# Fitting a minibinder to the B30.2/SPRY domain of TRIM4

Exposed aromatic rings bordered by polar and charged groups pose a double problem. A binder must cover the rings closely, yet compensate any polar group that it deprives of water. Such a site lies on the B30.2/SPRY domain of the human E3 ubiquitin-protein ligase TRIM4, here paired with a three-helix minibinder of 67 residues.

Target sequence: KVKTVCQIPLMKEMLKRFQVAVNLAEDTAHPKLVFSQEGRYVKNTASASSWPVFSSAWNYFAGWRNPQKTAFVERFQHLPCVLGKNVFTSGKHYWEVESRDSLEVAVGVCREDVMGITDRSKMSPDVGIWAIYWSAAGYWPLIGFPGTPTQQEPALHRVGVYLDRGTGNVSFYSAVDGVHLHTFSCSSVSRLRPFFWLSPLASLVIPPVTDRK

Starting binder: KFSDKDEEKLFDLMVKMDEAAMKGDEKKLEKHYKKFIKLLKKVRPDDEKGFEVFKNYYNELLAYIKS

A model of the two together, with the target as the first chain:
Amino acid sequence: KVKTVCQIPLMKEMLKRFQVAVNLAEDTAHPKLVFSQEGRYVKNTASASSWPVFSSAWNYFAGWRNPQKTAFVERFQHLPCVLGKNVFTSGKHYWEVESRDSLEVAVGVCREDVMGITDRSKMSPDVGIWAIYWSAAGYWPLIGFPGTPTQQEPALHRVGVYLDRGTGNVSFYSAVDGVHLHTFSCSSVSRLRPFFWLSPLASLVIPPVTDRK
Amino acid sequence: KFSDKDEEKLFDLMVKMDEAAMKGDEKKLEKHYKKFIKLLKKVRPDDEKGFEVFKNYYNELLAYIKS
Repeated sequence: KVKTVCQIPLMKEMLKRFQVAVNLAEDTAHPKLVFSQEGRYVKNTASASSWPVFSSAWNYFAGWRNPQKTAFVERFQHLPCVLGKNVFTSGKHYWEVESRDSLEVAVGVCREDVMGITDRSKMSPDVGIWAIYWSAAGYWPLIGFPGTPTQQEPALHRVGVYLDRGTGNVSFYSAVDGVHLHTFSCSSVSRLRPFFWLSPLASLVIPPVTDRK
Repeated sequence: KFSDKDEEKLFDLMVKMDEAAMKGDEKKLEKHYKKFIKLLKKVRPDDEKGFEVFKNYYNELLAYIKS
């Protein structure tokens, strides 16, 4: 399939009309993920082989929230993932996610019961995850690992996720220029939640919804 | 007295400090740390432990750059 890069200003404006607030559900999150007070920022504090994680400072920062500890087994125990609080059953919804570094991240939607997955190679539509993965090297749809990156100019920093429950599709766009990245059919699942995966040291932020004036 | 916007600024500055250290950029690391500690002292003036924790954090990142 030939991919054409184009900028569609009307598409960006149309997508923004469906923008919804998405908040991270910290009680679903892998223990190494640290969140800001309102849950719009997330950092993976796990070690990378070439970068020691200075987690005492990040843990001190996280302690300011004084969040209730949960002993629930319904959180990601193996993969560095977190879900959004939203549950989408109908309508059209759009949200944006911004990476703060050049490290690997993935965002999308998933079914509610994916927390038991232990192997990142299984993150795919087969298990009910529909997501785009990206880094400085490019992006690819999460249909298996390893993927072959598609290079993007400029490099992806902010991805828009558009979920249309009427058509049963989830589509991904570069939020900066409106370029279409990928579309999945996800009509097999009636209840979808936002999905986020962060490689070691990676950070994501969900920008606030802005007024449309 | 600790607003959501101030906490987001502090979070963002820590991410920028990590990023600067990863790139070996000592000048940006110091710039972000100075902004961080100035804001921290404004919003949490009595947090002596925090001041020490984040000073050590900066020094560890700086040592990483110079290693």

All structures and binding effects described here are computed, and none is measured. Each mutant is made from and compared with the parent, the best design so far. Residues belong to the binder unless attributed to the target.

## Glu7→Phe, Tyr57→His and Glu60→Gln

Glu7, in helix 1, lies against target Ser36, Gln37 and Phe61 and hydrogen-bonds to that glutamine's backbone. In helix 3, Tyr57 and Glu60 touch target Phe54. In the prediction, the mutant looks no different from the parent, which stays. Phe7 reaches target Trp64 and Arg65 but loses the hydrogen bond, perhaps an even trade.

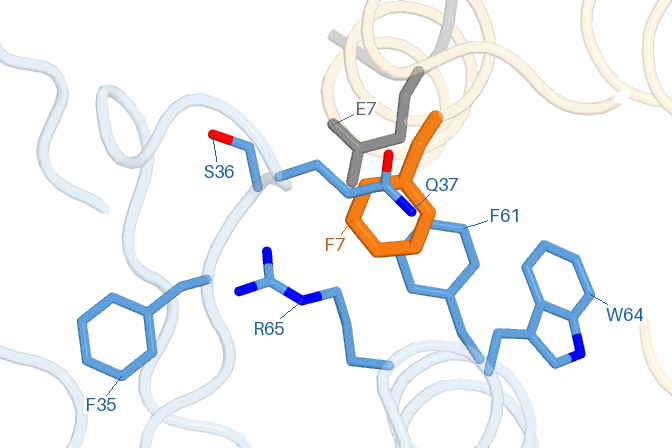
Glu7→Phe near target Gln37, Phe61 and Trp64, with the old side chain gray, the new one orange and target residues blue. Only one of the repeated predictions is pictured each time, with dashes for its possible hydrogen bonds; the discussion ignores those that don't recur across predictions.

## Glu8→Asp, Tyr57→His and Glu60→Gln

The same helix 3 mutations accompany a shortening of Glu8, which in helix 1 pairs with target Arg40. This binder is predicted to match the parent and is set aside. Asp8 keeps the salt bridge, so either acid apparently serves.

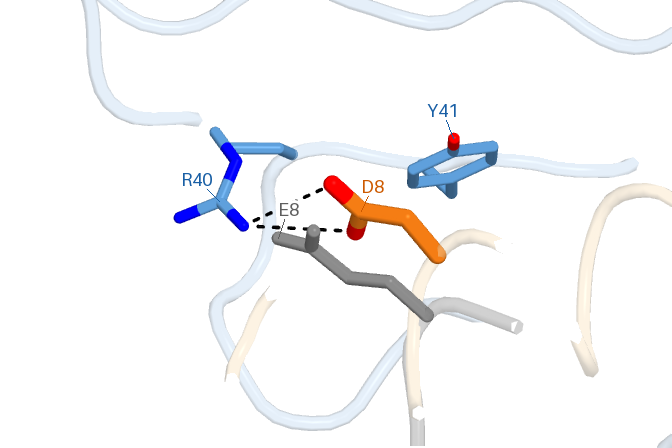
Glu8→Asp beside target Arg40 and Tyr41.

## Glu7→Trp, Val15→Glu, Lys49→Glu and Ser67→Gln

Glu7 bonds to target Gln37, Val15 (helix 1) meets target Trp58, and Lys49 (helix 3) meets target Tyr60. Terminal Ser67 has no lasting contact. Calculation suggests unchanged binding, and the parent stays. The mutant cannot be placed reliably on the target, so contacts offer no explanation.

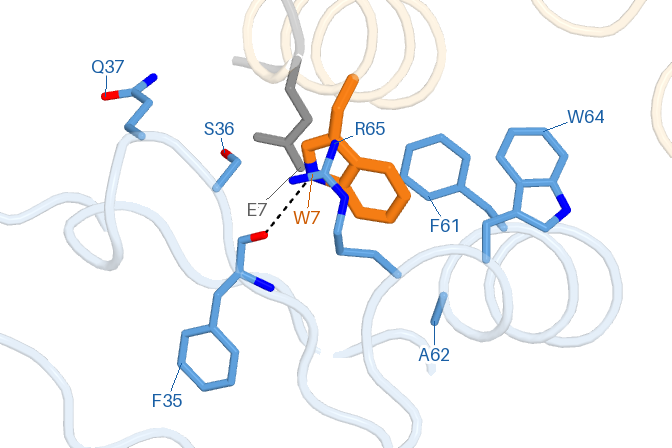
Glu7→Trp near target Gln37, Phe61 and Trp64.

## Phe11→Val, Glu19→Gln and Asp47→Ile

In helix 1, Phe11 nestles among target Ser36, Tyr41, Val42, Trp58 and Phe61, while Glu19 grazes target Arg100. Loop residue Asp47 hydrogen-bonds to target Tyr60. The mutant is expected to perform like the parent and is not kept. Val11 retains only the aromatic neighbors. New contacts may compensate, since Gln19 bonds to the backbone of target Arg100 and Ile47 meets target Trp64.

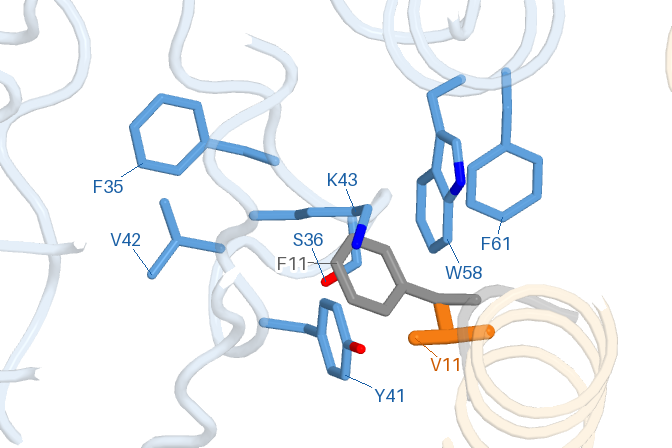
Phe11→Val among target Tyr41, Trp58 and Phe61.

## Phe2→Met, Glu7→Tyr and Tyr57→His

Phe2, in the opening loop, rests on target Trp64, Glu7 bonds to target Gln37, and Tyr57 covers target Phe54 and Ala57. Together the mutations are predicted to be slightly beneficial, and this mutant becomes the parent.

Met2 and His57 keep the old partners. Tyr7 extends to target Trp64 and Arg65 and hydrogen-bonds to the backbone of target Phe35. Tyrosine may succeed by combining a ring with a hydroxyl, although its effect is not isolated.

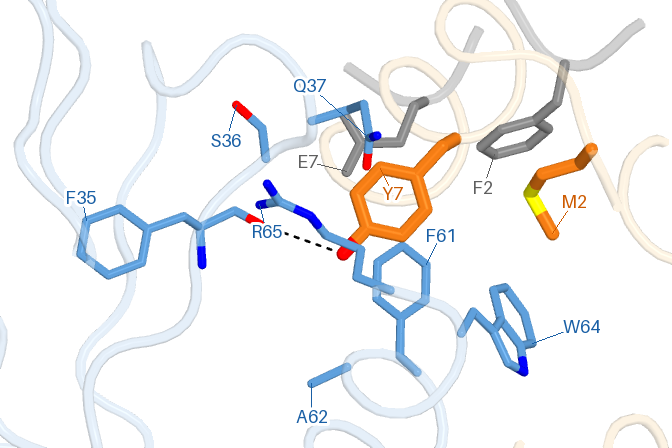
Glu7→Tyr and Phe2→Met near target Phe35, Phe61, Trp64 and Arg65.

## Lys1→Ser, Glu8→Asp, Asp18→Glu and Leu40→Tyr

Lys1 has no steady partner, and Glu8 now bonds to target Ser36, Gln37 and Glu38. Asp18 (helix 1) links target Lys43 and Trp58, while Leu40 (helix 2) touches target Trp64. In the modelled complex, this mutant binds more favorably and becomes the parent.

The longer Glu18 preserves the salt bridge and hydrogen bond while adding packing against target Phe54 and Trp58. Tyr40 gains a hydrogen bond to target Trp64. Either could help, but the gain belongs to the whole set.

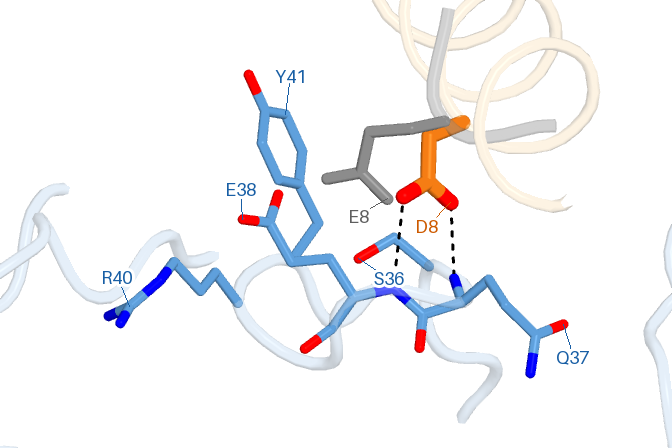
Glu8→Asp beside target Ser36, Gln37 and Glu38.

## Tyr7→Asp, Asp12→Ile and Val15→Glu

Along helix 1, Tyr7 covers target Phe61, Trp64 and Arg65, Asp12 bonds to target Tyr41 and Arg100, and Val15 touches target Trp58. Computationally, the mutant looks like a step backward and is dropped. Asp7 falls short of the rings, and Ile12 cannot make its predecessor's polar bonds. These losses probably outweigh the new salt bridge from Glu15 to target Arg100.

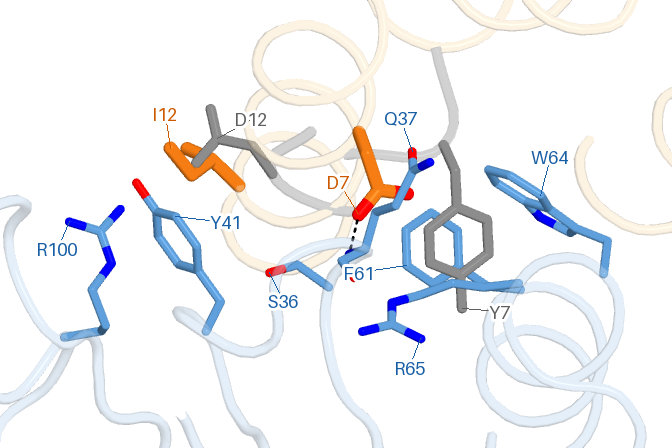
Tyr7→Asp and Asp12→Ile with target Gln37, Tyr41, Phe61 and Arg100.

## Tyr7→Glu, Asp8→Glu, Tyr40→Leu and Phe54→Tyr

Tyr7 and Asp8 adjoin target Gln37, Tyr40 bonds to target Trp64, and the binder's Phe54 (helix 3) meets target Tyr60 and Phe61. This binder is predicted to underperform the parent, which stays. Glu7 loses target Trp64 and Arg65, and Leu40 loses the hydrogen bond. A new bond from Tyr54 to the backbone of target Phe61 apparently does not compensate.

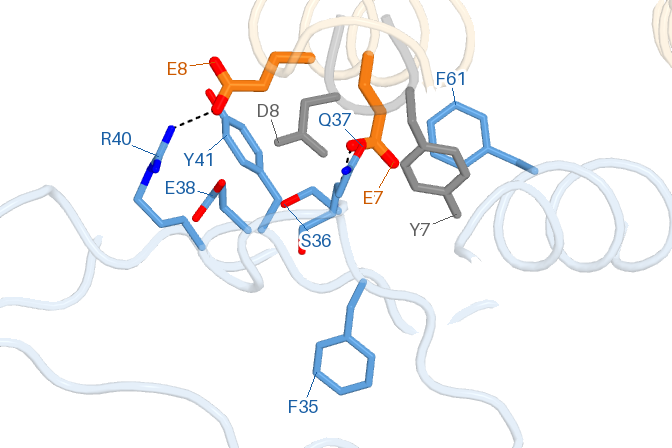
Tyr7→Glu and Asp8→Glu near target Gln37, Arg40 and Phe61.

## Asp8→Asn, Glu18→Tyr and Tyr40→Met

Asp8 sits near the like charge of target Glu38, Glu18 links target Lys43 and Trp58, and Tyr40 bonds to target Trp64. Calculation suggests that binding is probably poorer, so the parent stays. Asn8 hydrogen-bonds to target Glu38, but Tyr18 forfeits the salt bridge and Met40 the hydrogen bond, which may cost more.

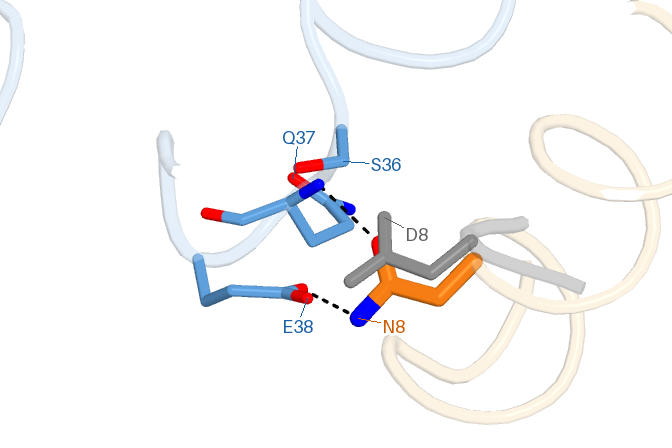
Asp8→Asn beside target Ser36, Gln37 and Glu38.

## Asp8→Asn, Phe11→Leu and Met22→Arg

Asp8 bonds to the target backbone, Phe11 sits among target Tyr41, Trp58 and Phe61, and Met22, late in helix 1, covers target Trp51, Leu103 and Leu201. The mutant is expected to bind less well and is discarded. No dependable arrangement of the complex emerges, leaving the cause open. Valine was tolerated at position 11, so losing that ring is not a sufficient explanation.

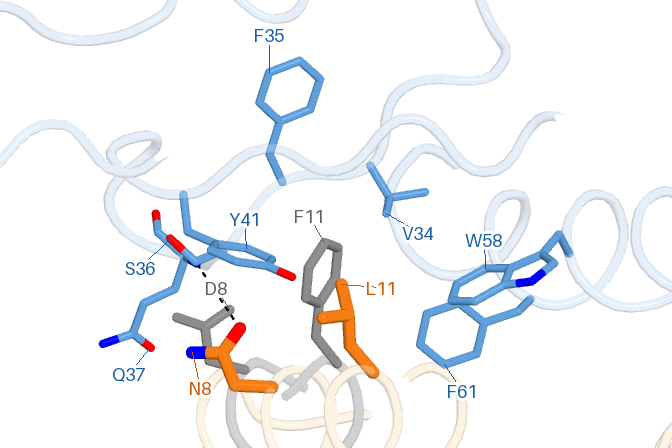
Phe11→Leu and Asp8→Asn with target Gln37, Tyr41, Trp58 and Phe61.

## Tyr7→Glu, Tyr40→Leu, His57→Phe and Lys66→Arg

Both tyrosines contact target Trp64, His57 touches target Phe54 and Ala57, and Lys66 (helix 3) has no steady partner. These mutations are predicted to be detrimental and are not kept. Phe57 preserves its neighbors, and Glu7 gains a salt bridge to target Arg65. A poorer hold on target Trp64, with both tyrosines gone, is a plausible cause.

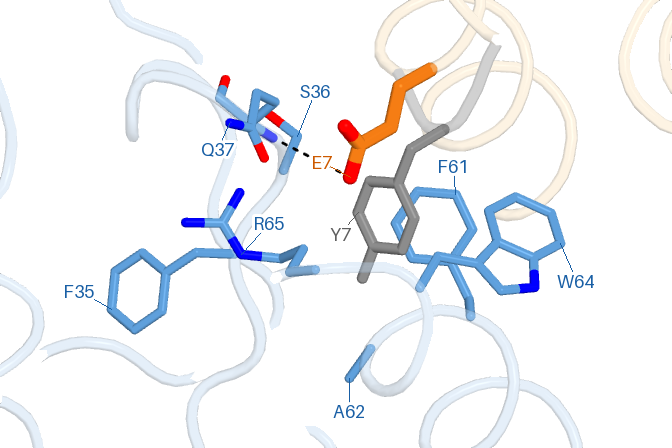
Tyr7→Glu near target Phe61, Trp64 and Arg65.

## Tyr7→Glu, Asp8→Glu, Asp25→Ser and His57→Phe

Tyr7 spans target Gln37 and Trp64, Asp8 bonds to the target backbone, and His57 meets target Ala57. Loop residue Asp25 makes no lasting contact. The modelled mutant binds less favorably, and the parent stays. Glu8 finds target Tyr41 and Arg100, but Glu7 again misses target Trp64. Because Tyr40 remains this time, losing Tyr7 is the likeliest common cause.

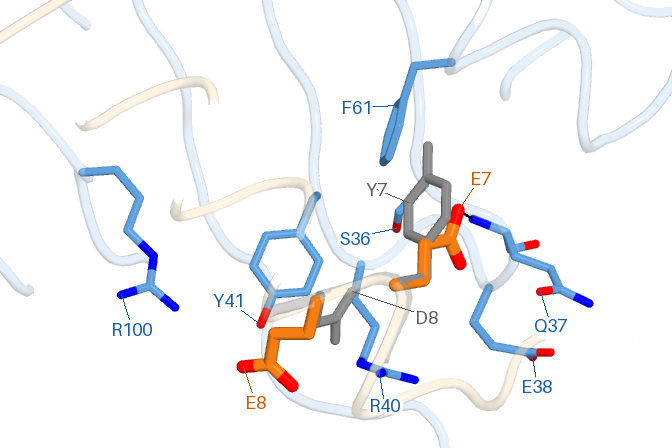
Tyr7→Glu and Asp8→Glu near target Gln37, Tyr41 and Arg100, with the old binder laid onto the new pose.

## Asp4→Glu, Glu18→Asp, Met22→Arg and Lys41→Arg

Asp4 (helix 1) bonds to target Asn66, Glu18 pairs with target Lys43, and Met22 covers target Trp51. Lys41 (helix 2) has no steady partner. The predicted result looks like a draw, so the parent stays. Asp18 keeps the salt bridge, and Arg22 still lies on target Trp51, which may make its closeness to the positive target Lys43 tolerable.

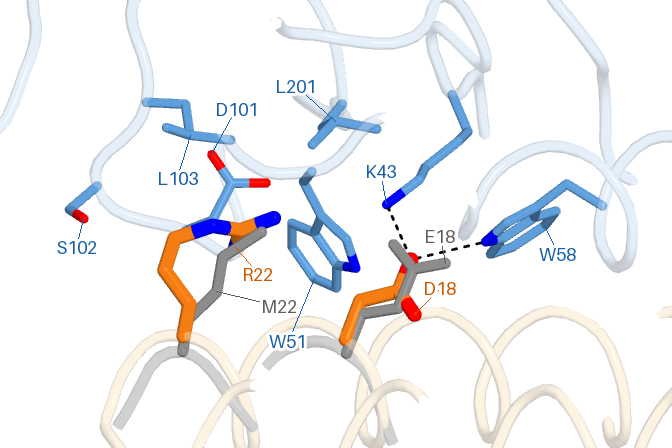
Met22→Arg and Glu18→Asp with target Lys43, Trp51 and Trp58.

## Glu18→Asp, Tyr40→Ala and Arg44→Met

Glu18 links target Lys43 and Trp58, while Tyr40 and loop residue Arg44 lie against target Trp64. This binder is predicted to match the parent and is set aside. Asp18 keeps both polar bonds, and Ala40 and Met44 still touch target Trp64. The Tyr40 hydrogen bond therefore seems dispensable here.

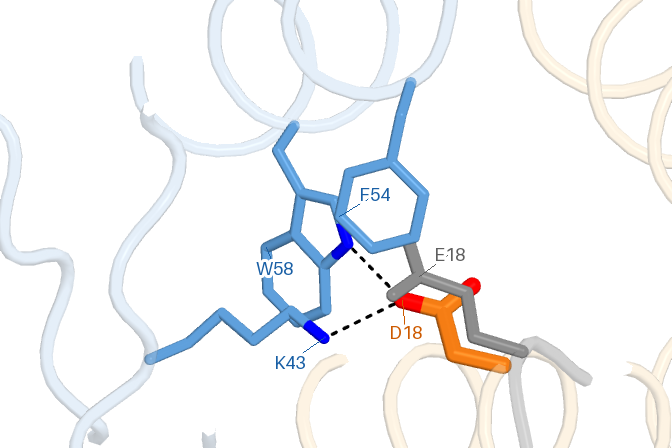
Glu18→Asp beside target Lys43, Phe54 and Trp58.

## Asp4→Leu, Tyr7→Trp, Met14→His and Glu18→Tyr

All four positions lie in helix 1. Asp4 and Tyr7 adjoin target Gln37, Met14 rests on target Ala57 and Trp58, and Glu18 pairs with target Lys43. Calculation suggests far poorer binding, and the parent stays. The new contacts cannot be assigned reliably. Removing the acid at 18 and putting a polar ring at nonpolar position 14 are possible causes.

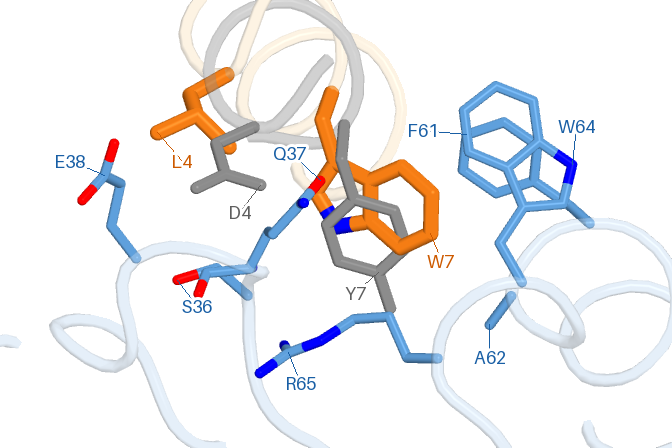
Tyr7→Trp and Asp4→Leu near target Gln37, Glu38 and Trp64.

## Leu10→Gly and Arg44→Met

Leu10, in helix 1, contacts target Phe61, and Arg44 lies along target Trp64. The mutant is predicted to outperform the parent by a wide margin and replaces it.

Gly10 only grazes target Phe61, but Met2 now reaches that ring. Tyr7 regains its bond to the backbone of target Phe35 and meets target Ala62, while Met44 stays on target Trp64. Glycine usually destabilizes a helix, yet removing bulk here may let the neighbors settle closer. Met44 appeared earlier in a neutral mutant, which points toward Gly10 or the pairing without proving either.

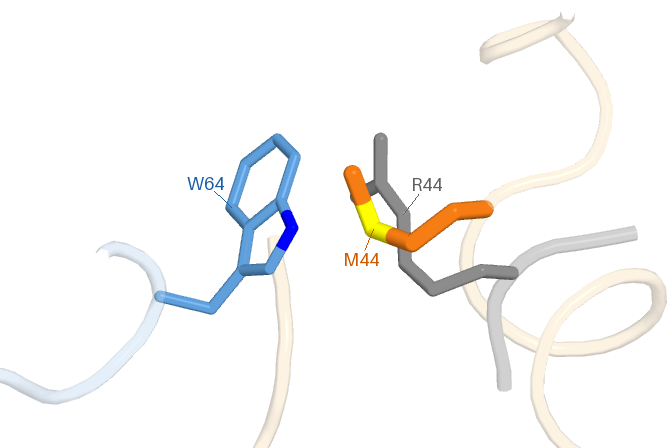
Arg44→Met beside target Trp64.

## Tyr40→Leu, Lys49→Glu and His57→Phe

Tyr40 bonds to target Trp64, Lys49 lies on target Tyr60, and His57 touches target Ala57. These mutations are predicted to be neutral, and the parent stays. Each replacement touches the same partner, and Phe57 adds target Phe54, so packing may offset the lost hydrogen bond.

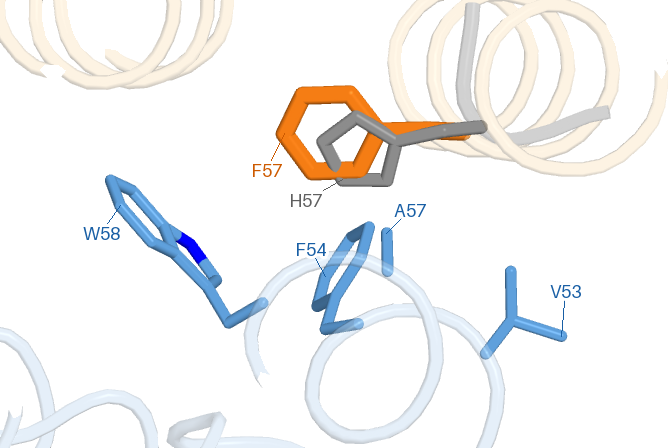
His57→Phe near target Phe54 and Ala57.

## Met14→Trp and Gly50→Tyr

Met14 fits among target Ala57, Trp58 and Phe61, and the backbone of Gly50 (helix 3) hydrogen-bonds to target Tyr60. The modelled mutant binds far less favorably and is dropped. Its placement is too uncertain to reveal contacts, though large rings may crowd these closely fitted positions.

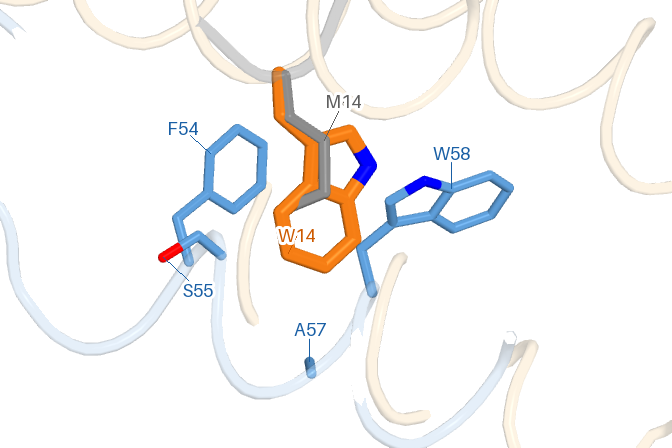
Met14→Trp near target Phe54, Ala57 and Trp58, with the old binder laid onto the new pose.

## The resulting design

The best design carries Lys1→Ser, Phe2→Met, Glu7→Tyr, Glu8→Asp, Leu10→Gly, Asp18→Glu, Leu40→Tyr, Arg44→Met and Tyr57→His. It is predicted to bind far better than the starting binder, with moderate confidence in the modelled interface.

Final binder: SMSDKDYDKGFDLMVKMEEAAMKGDEKKLEKHYKKFIKLYKKVMPDDEKGFEVFKNHYNELLAYIKS

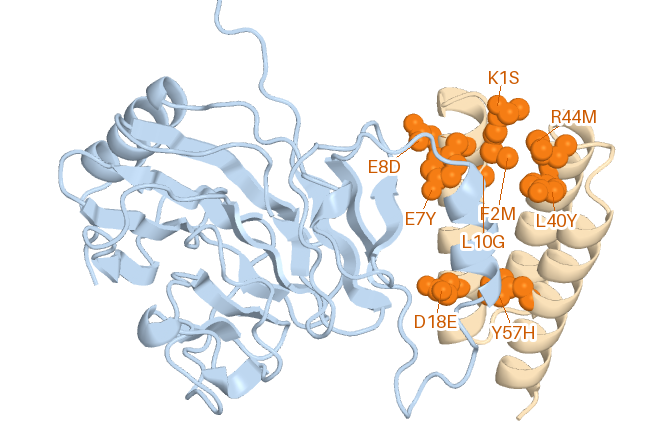
The final complex, with the target pale blue, the binder pale orange and side chains that differ from the start as orange spheres.

## What this target wants from a binder

The predictions favor a helix 1 that covers the target's rings and bonds to the polar groups beside them. Position 7 is best served by tyrosine, which can do both, and every mutant replacing it with an acid is predicted to bind less well. Position 18 suits either acid, engaging target Lys43 and Trp58. Nonpolar side chains at 11, 14, 15 and 22 cover target Tyr41, Trp51, Trp58 and Phe61, with some latitude at 11, 15 and 22. The largest predicted gain pairs glycine at 10 with methionine at 44.

Helix 3 completes the cover, with Gly50, Val53 and Phe54 against target Tyr60, and Leu61 and Tyr64 against target Trp51. Positions 40, 49 and 57 accept varied side chains. The predictions disfavor mutants that put rings at 14 or 50 or tyrosine at 18, although each of these changes appears only alongside others.